Reshaping a minibinder for a Rhodanobacter RES domain protein

The surface in question belongs to a RES domain-containing protein from Rhodanobacter. It spans strands, helices and loops, mixing glycines and aromatic rings with charges of both signs, and a 68-residue minibinder is modelled against it. Every structure and binding outcome here is a computational estimate, and none has been measured.

Target sequence: MRLWRLSRHASLDGRGGLFAAGRWHSQGRPVLYTATSPSGALVEVLVHLDVEPQEIPDGYRLLGVDVPDDAMNDARGEPMVGRSPNLDGSRALGDAWLRGCDSLLCRVPSAIISHTDNVLINPAHPDMTKVVLSIDEPFTFDGRLLGVVE

Starting binder: RRRRRELARRVYRALRRMSPDELLKFSDPDLEEAYLRAMREELDADDDEYEVIEKVVRRYLYNTFNAF

Predicted complex (target, then binder):
Amino acid sequence: MRLWRLSRHASLDGRGGLFAAGRWHSQGRPVLYTATSPSGALVEVLVHLDVEPQEIPDGYRLLGVDVPDDAMNDARGEPMVGRSPNLDGSRALGDAWLRGCDSLLCRVPSAIISHTDNVLINPAHPDMTKVVLSIDEPFTFDGRLLGVVE
Amino acid sequence: RRRRRELARRVYRALRRMSPDELLKFSDPDLEEAYLRAMREELDADDDEYEVIEKVVRRYLYNTFNAF
């Protein structure tokens, strides 16, 4: 199964979680956020940029992350993290999943697009050795996504 | 104010010189704080301008490592 990430950091160590909290983790916890499609990863990055186009860092990479199909099937068939109406609730659920370390993957709902799941990967899980960065290529934001036309 | 935009540009230029692996060292809060103080001194920034430096650095780190 191939998951997708758009990032300047082409590593699977999840250390981005040390700098800031996300929807599903408190600051200081290693975790990888992935989407099920390249366009899904792009949407999630775009909504969080919060800077003028000239202030966007360069060096973004499109990352394809291969995970074991059995780990993905378990995540799809039985959501490990319940839905939460607020950030405190979703962070508490994600933090408990990371501490418990009982699955490699956790399916979580996208806050951006309904009927869409994103996938968290726990870098501390023993099966992390089976996760492979299979695609790593330069990515440039289309100017139309940033409000620049022609 | 024009000064604040100039400070932001200078901070972005400094940050662009560092790779993501180099920036990862700022996950240590003592190293991040030391960097912010060094930037304040280099740019001769007052307390209000220090807030600009701090916001620019932290936003750049967030946009480098990307959570959802």

Each round applies swaps to the best design so far and is compared with it. Residues belong to the binder unless marked as the target's.

What happens to the starting design with L24→Y + Y60→F + A67→E? Prediction: the variant comes out behind, and the start is kept. L24 in helix 2 rests on target H9, R15 and F19, Y60 in helix 4 on target R8 and P57, and A67 in the tail on target Y33. No reliable pose emerges afterwards, so the individual effects stay unknown.

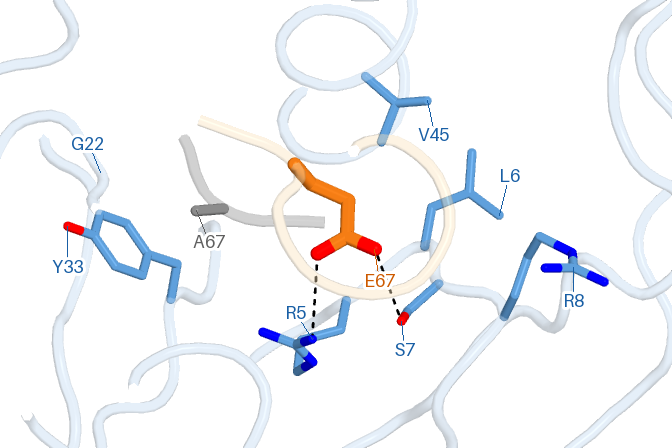
A67→E is shown near target R5, R8 and Y33, with the old side chain gray, the new one orange and the target's residues blue. Here and below, any dashes link polar atoms that lie close in one sampled model; the description keeps to bonds found in a majority of the models.

How about R16→N + S27→L + A67→D? Prediction: these swaps are expected to reduce affinity and are dropped. R16 in helix 1 only grazes target Q54, while the loop residue S27 lies against target L18 and F19. The new placement is uncertain, though a charge may be a poor substitute for the methyl group beside target Y33.

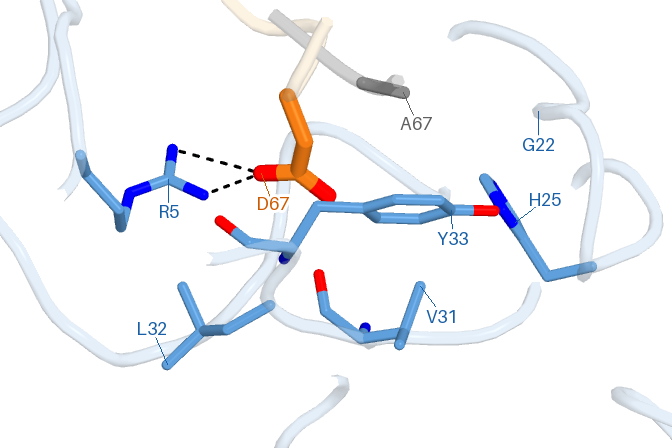
A67→D is shown with target R5, H25 and Y33.

Where does P20→V + S27→G + Y62→F lead? Prediction: it is superior by the score and becomes the best design so far. V20 in helix 2 keeps proline's contact with target R8 but not H9, and G27 merely brushes target F19. F62 in helix 4 still meets target A20 and H48, so that packing needs no hydroxyl. Y12 and R16 gain hydrogen bonds to the backbone of target E55, which may contribute.

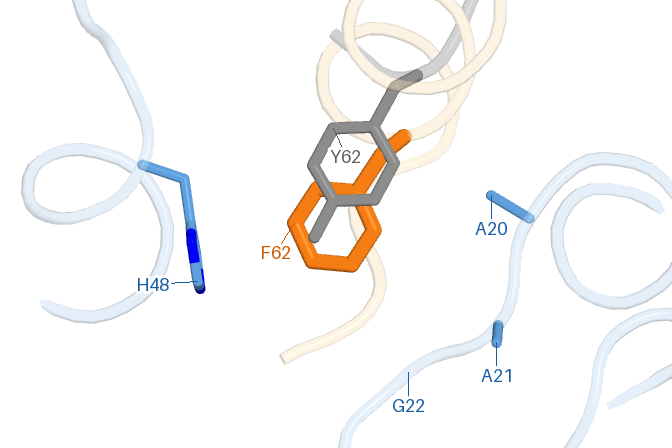
Y62→F is shown among target A20, G22 and H48.

What follows from L24→D + T64→V + N66→S? Prediction: the trio is predicted to boost binding and is carried forward. The pose shifts. Where L24 touched target F19, D24 hydrogen-bonds to target H9 and forms a salt bridge with target R15. V64 in helix 4 gives up threonine's bonds to target R8 and packs against target H9.

Nearby, S66 trades asparagine's contacts with target S7 and V45 for hydrogen bonds to the backbone of target G14, G16, G17 and V31. Glycines leave backbone accessible, which plausibly suits a short hydroxyl side chain, but no single swap can claim the gain.

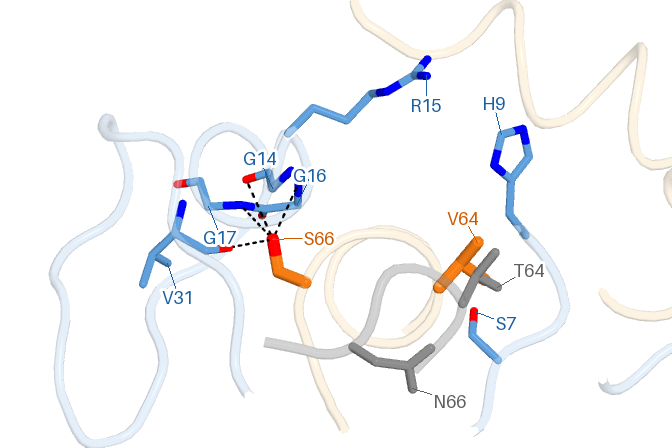
N66→S and T64→V are shown near target H9, G14, G16 and V31, with the old binder laid onto the new pose.

What do V64→N + F68→V do? Prediction: the pair is inferior by the score and is set aside. N64 loses the packing on target H9 and a backbone bond to target R5. At the tip of the tail, V68 still meets target Y33, T34, A35 and E44, and exchanges target N118 for A41. Valine may fill this site less well than a ring, or the cost may lie at 64.

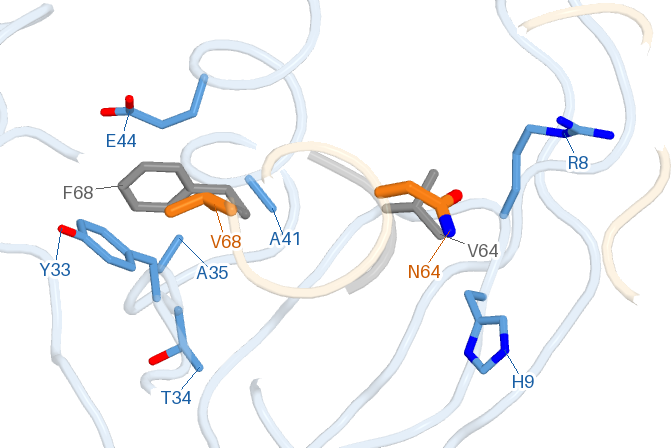
F68→V and V64→N are shown with target H9, Y33, A35 and E44.

How does R13→L + D24→E + F62→M fare? Prediction: it falls far behind and is discarded, with no dependable pose. R13 in helix 1 only skims target E52 and E55, but F62 now nestles among target G16, A20, G22, H25 and Y33. Flexible methionine may fit there poorly, and glutamate's extra carbon could upset D24's bonds to target H9 and R15.

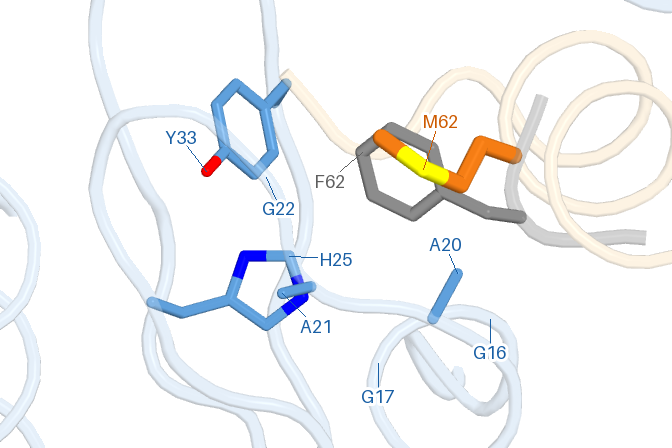
F62→M is shown near target G16, H25 and Y33, with the variant laid onto the earlier design's pose.

And Y12→F + L23→F + A67→E? Prediction: a large drop in affinity is expected, so nothing is kept. Beforehand, Y12 in helix 1 leans on target D50, L23 in helix 2 is at the fringe of the interface, and A67 bonds to target R5 through its backbone. The variant cannot be placed with confidence. Acids at 67 keep appearing in losing designs, though always with other swaps.

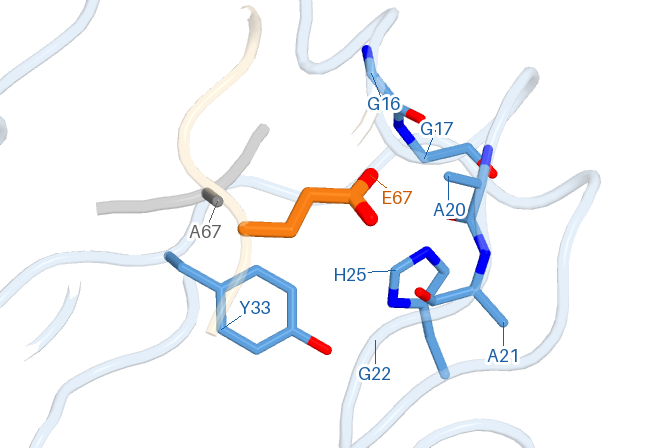
A67→E is shown with target G16, H25 and Y33.

What comes of Y12→F + G27→F + F62→L? Prediction: binding is expected to stay about level, and the best design so far stands. F12 still leans on target D50, so this swap alone is unlikely to explain the previous round. F27 adds packing on target R15 and F19, while L62 keeps target G16, A20 and H25 but loses G22 and Y33. Gains and losses may cancel.

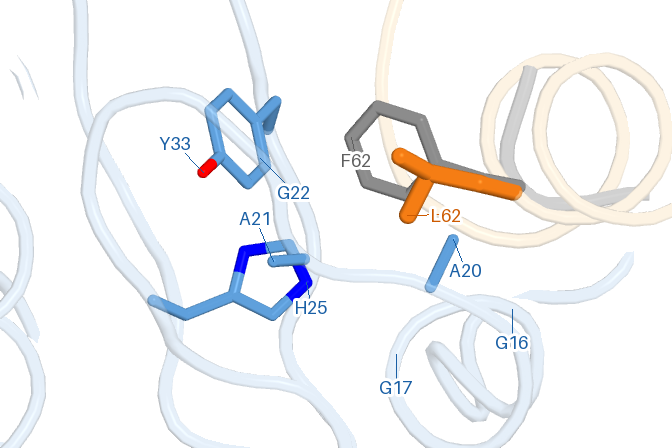
F62→L is shown among target G16, A20, H25 and Y33.

What about changing the tail with A67→Q + F68→M? Prediction: this is predicted to diminish binding sharply and is left behind. No trustworthy pose remains. Methionine lacks the flat ring that F68 sets against target Y33, T34, A35, E44 and N118. Glutamine is neutral, so any trouble at 67 could concern size as well as charge.

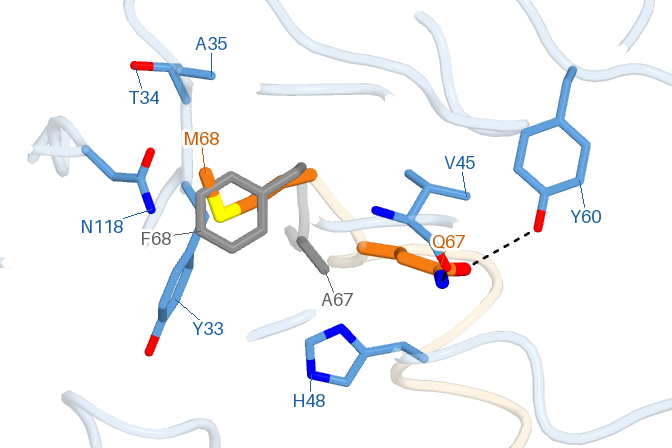
F68→M and A67→Q are shown near target Y33, T34, A35 and N118.

How does Y12→R + F26→L + F65→A compare? Prediction: it is far inferior by the score and is dropped. Y12 loses its ring beside target D50, and the loop residue F26, whose backbone bonds to target R15, shrinks. Alanine probably cannot replace the packing of F65, in helix 4, on target H9 and R15, but the pose is too uncertain to tell.

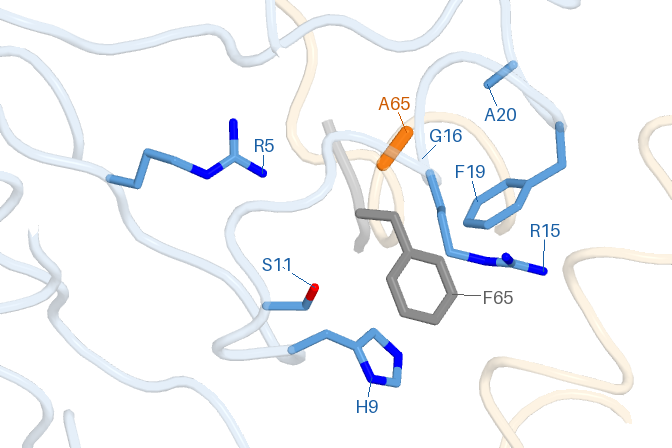
F65→A is shown with target H9, R15 and F19.

What if hydroxyls move, as in F26→Y + Y60→F + F62→Y? Prediction: the design comes out well behind and is not retained. Y60 loses the group best suited to its hydrogen bond with target R8, while 62 gains a polar tip in its site by target G22 and H25. Either could matter, as could the swap at 26, since no firm pose is found.

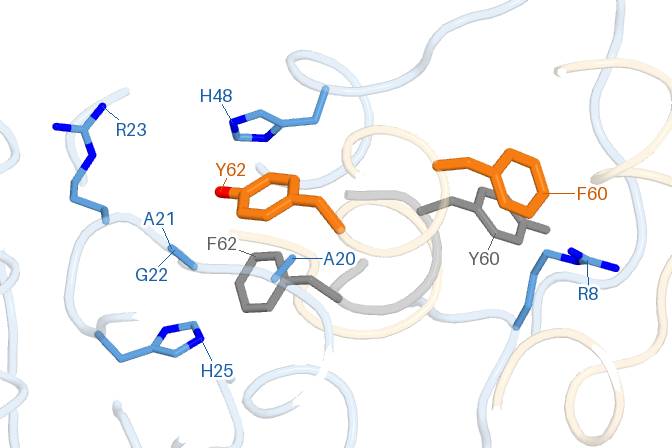
F62→Y and Y60→F are shown near target R8, G22 and H25.

What is the effect of R10→Q + N63→E + A67→G? Prediction: the combination is expected to enhance affinity and becomes the best design so far. Position 10 in helix 1 has no lasting target contact either way. E63 in helix 4 turns a glancing contact into a backbone bond to target R5, and G67 keeps its own. S66 also bonds to target R5, and R9 gains a salt bridge to target D50. Glycine may let the tail settle more closely, which would fit the losses with larger residues there.

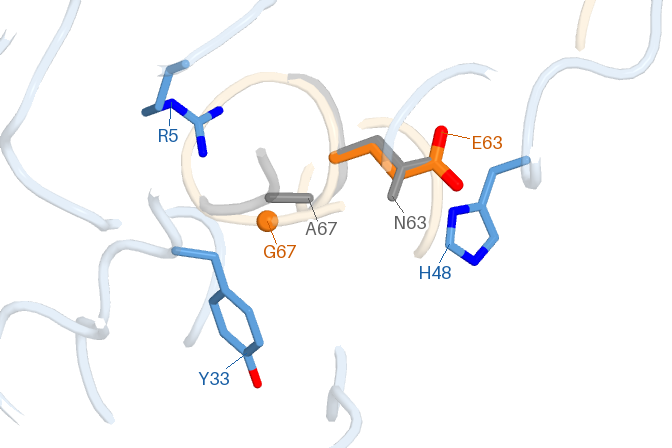
N63→E and A67→G are shown with target R5, Y33 and H48.

What do two alanines do, R16→A + E51→A? Prediction: they are predicted to diminish binding and are not kept. A16 retains a backbone bond to target R8 and touches target P57, but the salt bridge to target E55 goes, as does the one from R13 to target E52. Position 51 in helix 4 makes no steady target contact, so losing the arginine is the likelier cause.

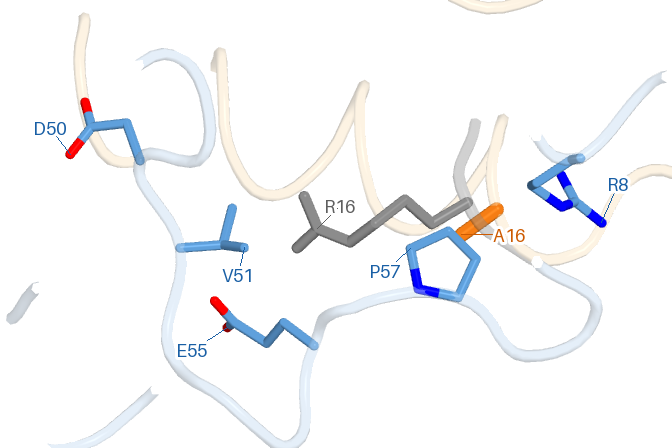
R16→A is shown near target R8, E55 and P57.

Where do L15→A + M18→L leave us? Prediction: the pair comes out ahead and is carried forward. At the end of helix 1, A15 loses leucine's backbone bond to target R8, while L18 in the following loop keeps methionine's. These contacts do not explain the gain. Helix 1 may sit better, since Y12 now bonds to the backbone of target H48 and R13 pairs with target D50, although the salt bridges from R9 to target E52 and D24 to target R15 disappear.

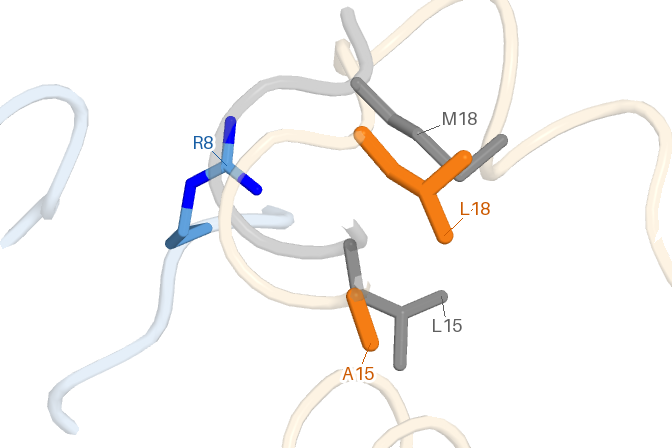
M18→L and L15→A are shown beside target R8.

What results from L23→N + R59→L + F68→Y? Prediction: affinity is expected to fall steeply, and the swaps are dropped. L23 bonds to target R15 through its backbone, and R59 in helix 4 only skirts the target. The added hydroxyl at 68 may crowd the site around target A35 and N118, though there is no convincing pose to check.

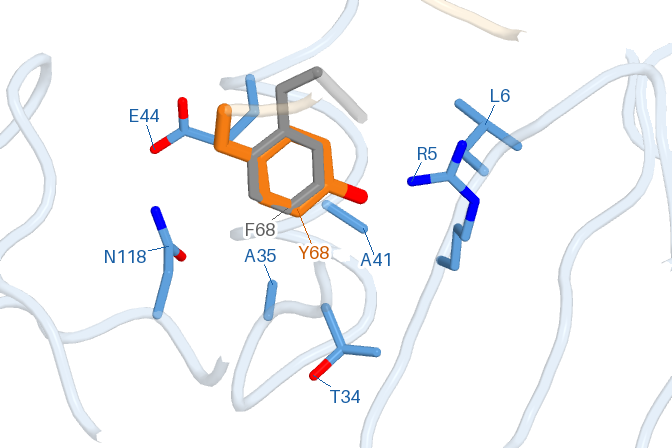
F68→Y is shown among target A35, E44 and N118.

How do Y12→W + R13→H + S66→Q turn out? Prediction: they are much inferior by the score and are discarded, with the pose unresolved. Tryptophan lacks tyrosine's hydroxyl for bonding to target H48, and histidine is a poor stand-in for R13's salt bridges to target D50 and E52. Glutamine may be too long for the backbone niche that holds S66.

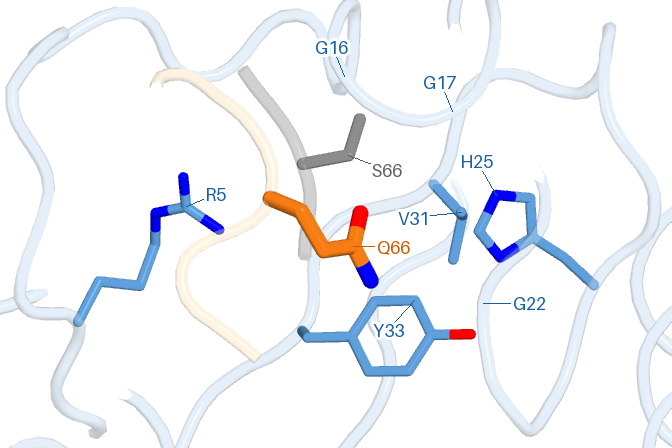
S66→Q is shown near target G16, G17, V31 and Y33.

What happens with G27→T + F62→Y + S66→N? Prediction: the variant lands far behind, and the best design so far stays. T27 packs on target R15, and Y62 keeps phenylalanine's neighbors while adding target A20. N66 still bonds to the backbone of target G16, G17 and V31, but loses its bonds to target G14 and R5. L23 and F26 also lose backbone bonds to target R15. The larger side chains may strain a tight fit, though these modest changes hardly account for so large a drop.

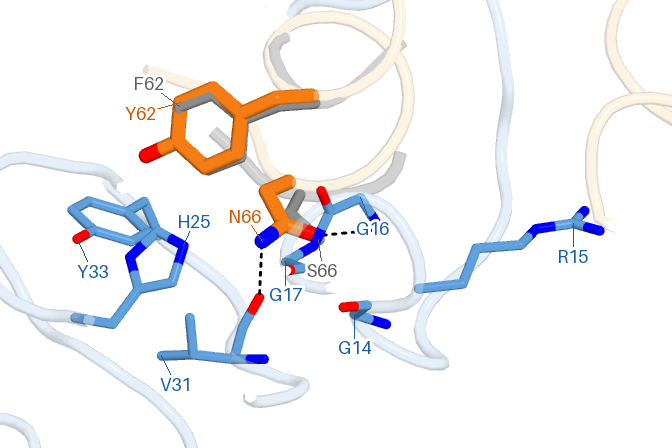
S66→N and F62→Y are shown with target G14, G16, H25 and V31.

The overall best is the design that received L15→A + M18→L. It is predicted to bind far better than the start, and its interface is modelled with confidence. It also carries R10→Q + P20→V + L24→D + S27→G + Y62→F + N63→E + T64→V + N66→S + A67→G.

Final binder: RRRRRELARQVYRAARRLSVDELDKFGDPDLEEAYLRAMREELDADDDEYEVIEKVVRRYLFEVFSGF

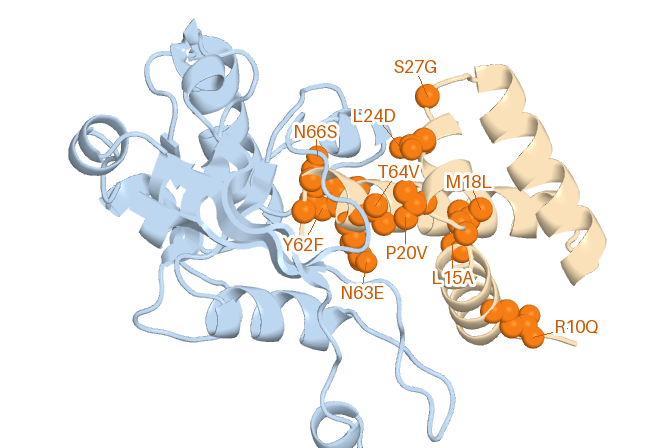
The whole final complex is shown with the target pale blue, the binder pale orange and the side chains that differ from the start as orange spheres.

What, then, does this target want? The predictions favor a close fit from the end of helix 4 through the tail. That means phenylalanine at 62 against target G22, H25 and Y33, with leucine apparently tolerated, and phenylalanine at 65 and 68, the latter against target Y33, T34 and A35. Between them, the favored residues are small: valine at 64 on target H9, serine at 66 for the glycine-rich backbone, and glycine at 67, with the main chain along this stretch bonding to target R5.

Elsewhere, the predictions favor arginines at 9, 13, 16 and 17 facing target D50, E52 and E55, aspartate at 24 beside target H9, and tyrosines at 12 and 60 for hydrogen bonds to target H48 and R8. They lean against long or acidic side chains at 67, anything larger than serine at 66, tyrosine at 62, replacing F65 or F68, and removing arginines that face the acidic patch. Since the swaps always come in groups, each of these preferences remains an inference.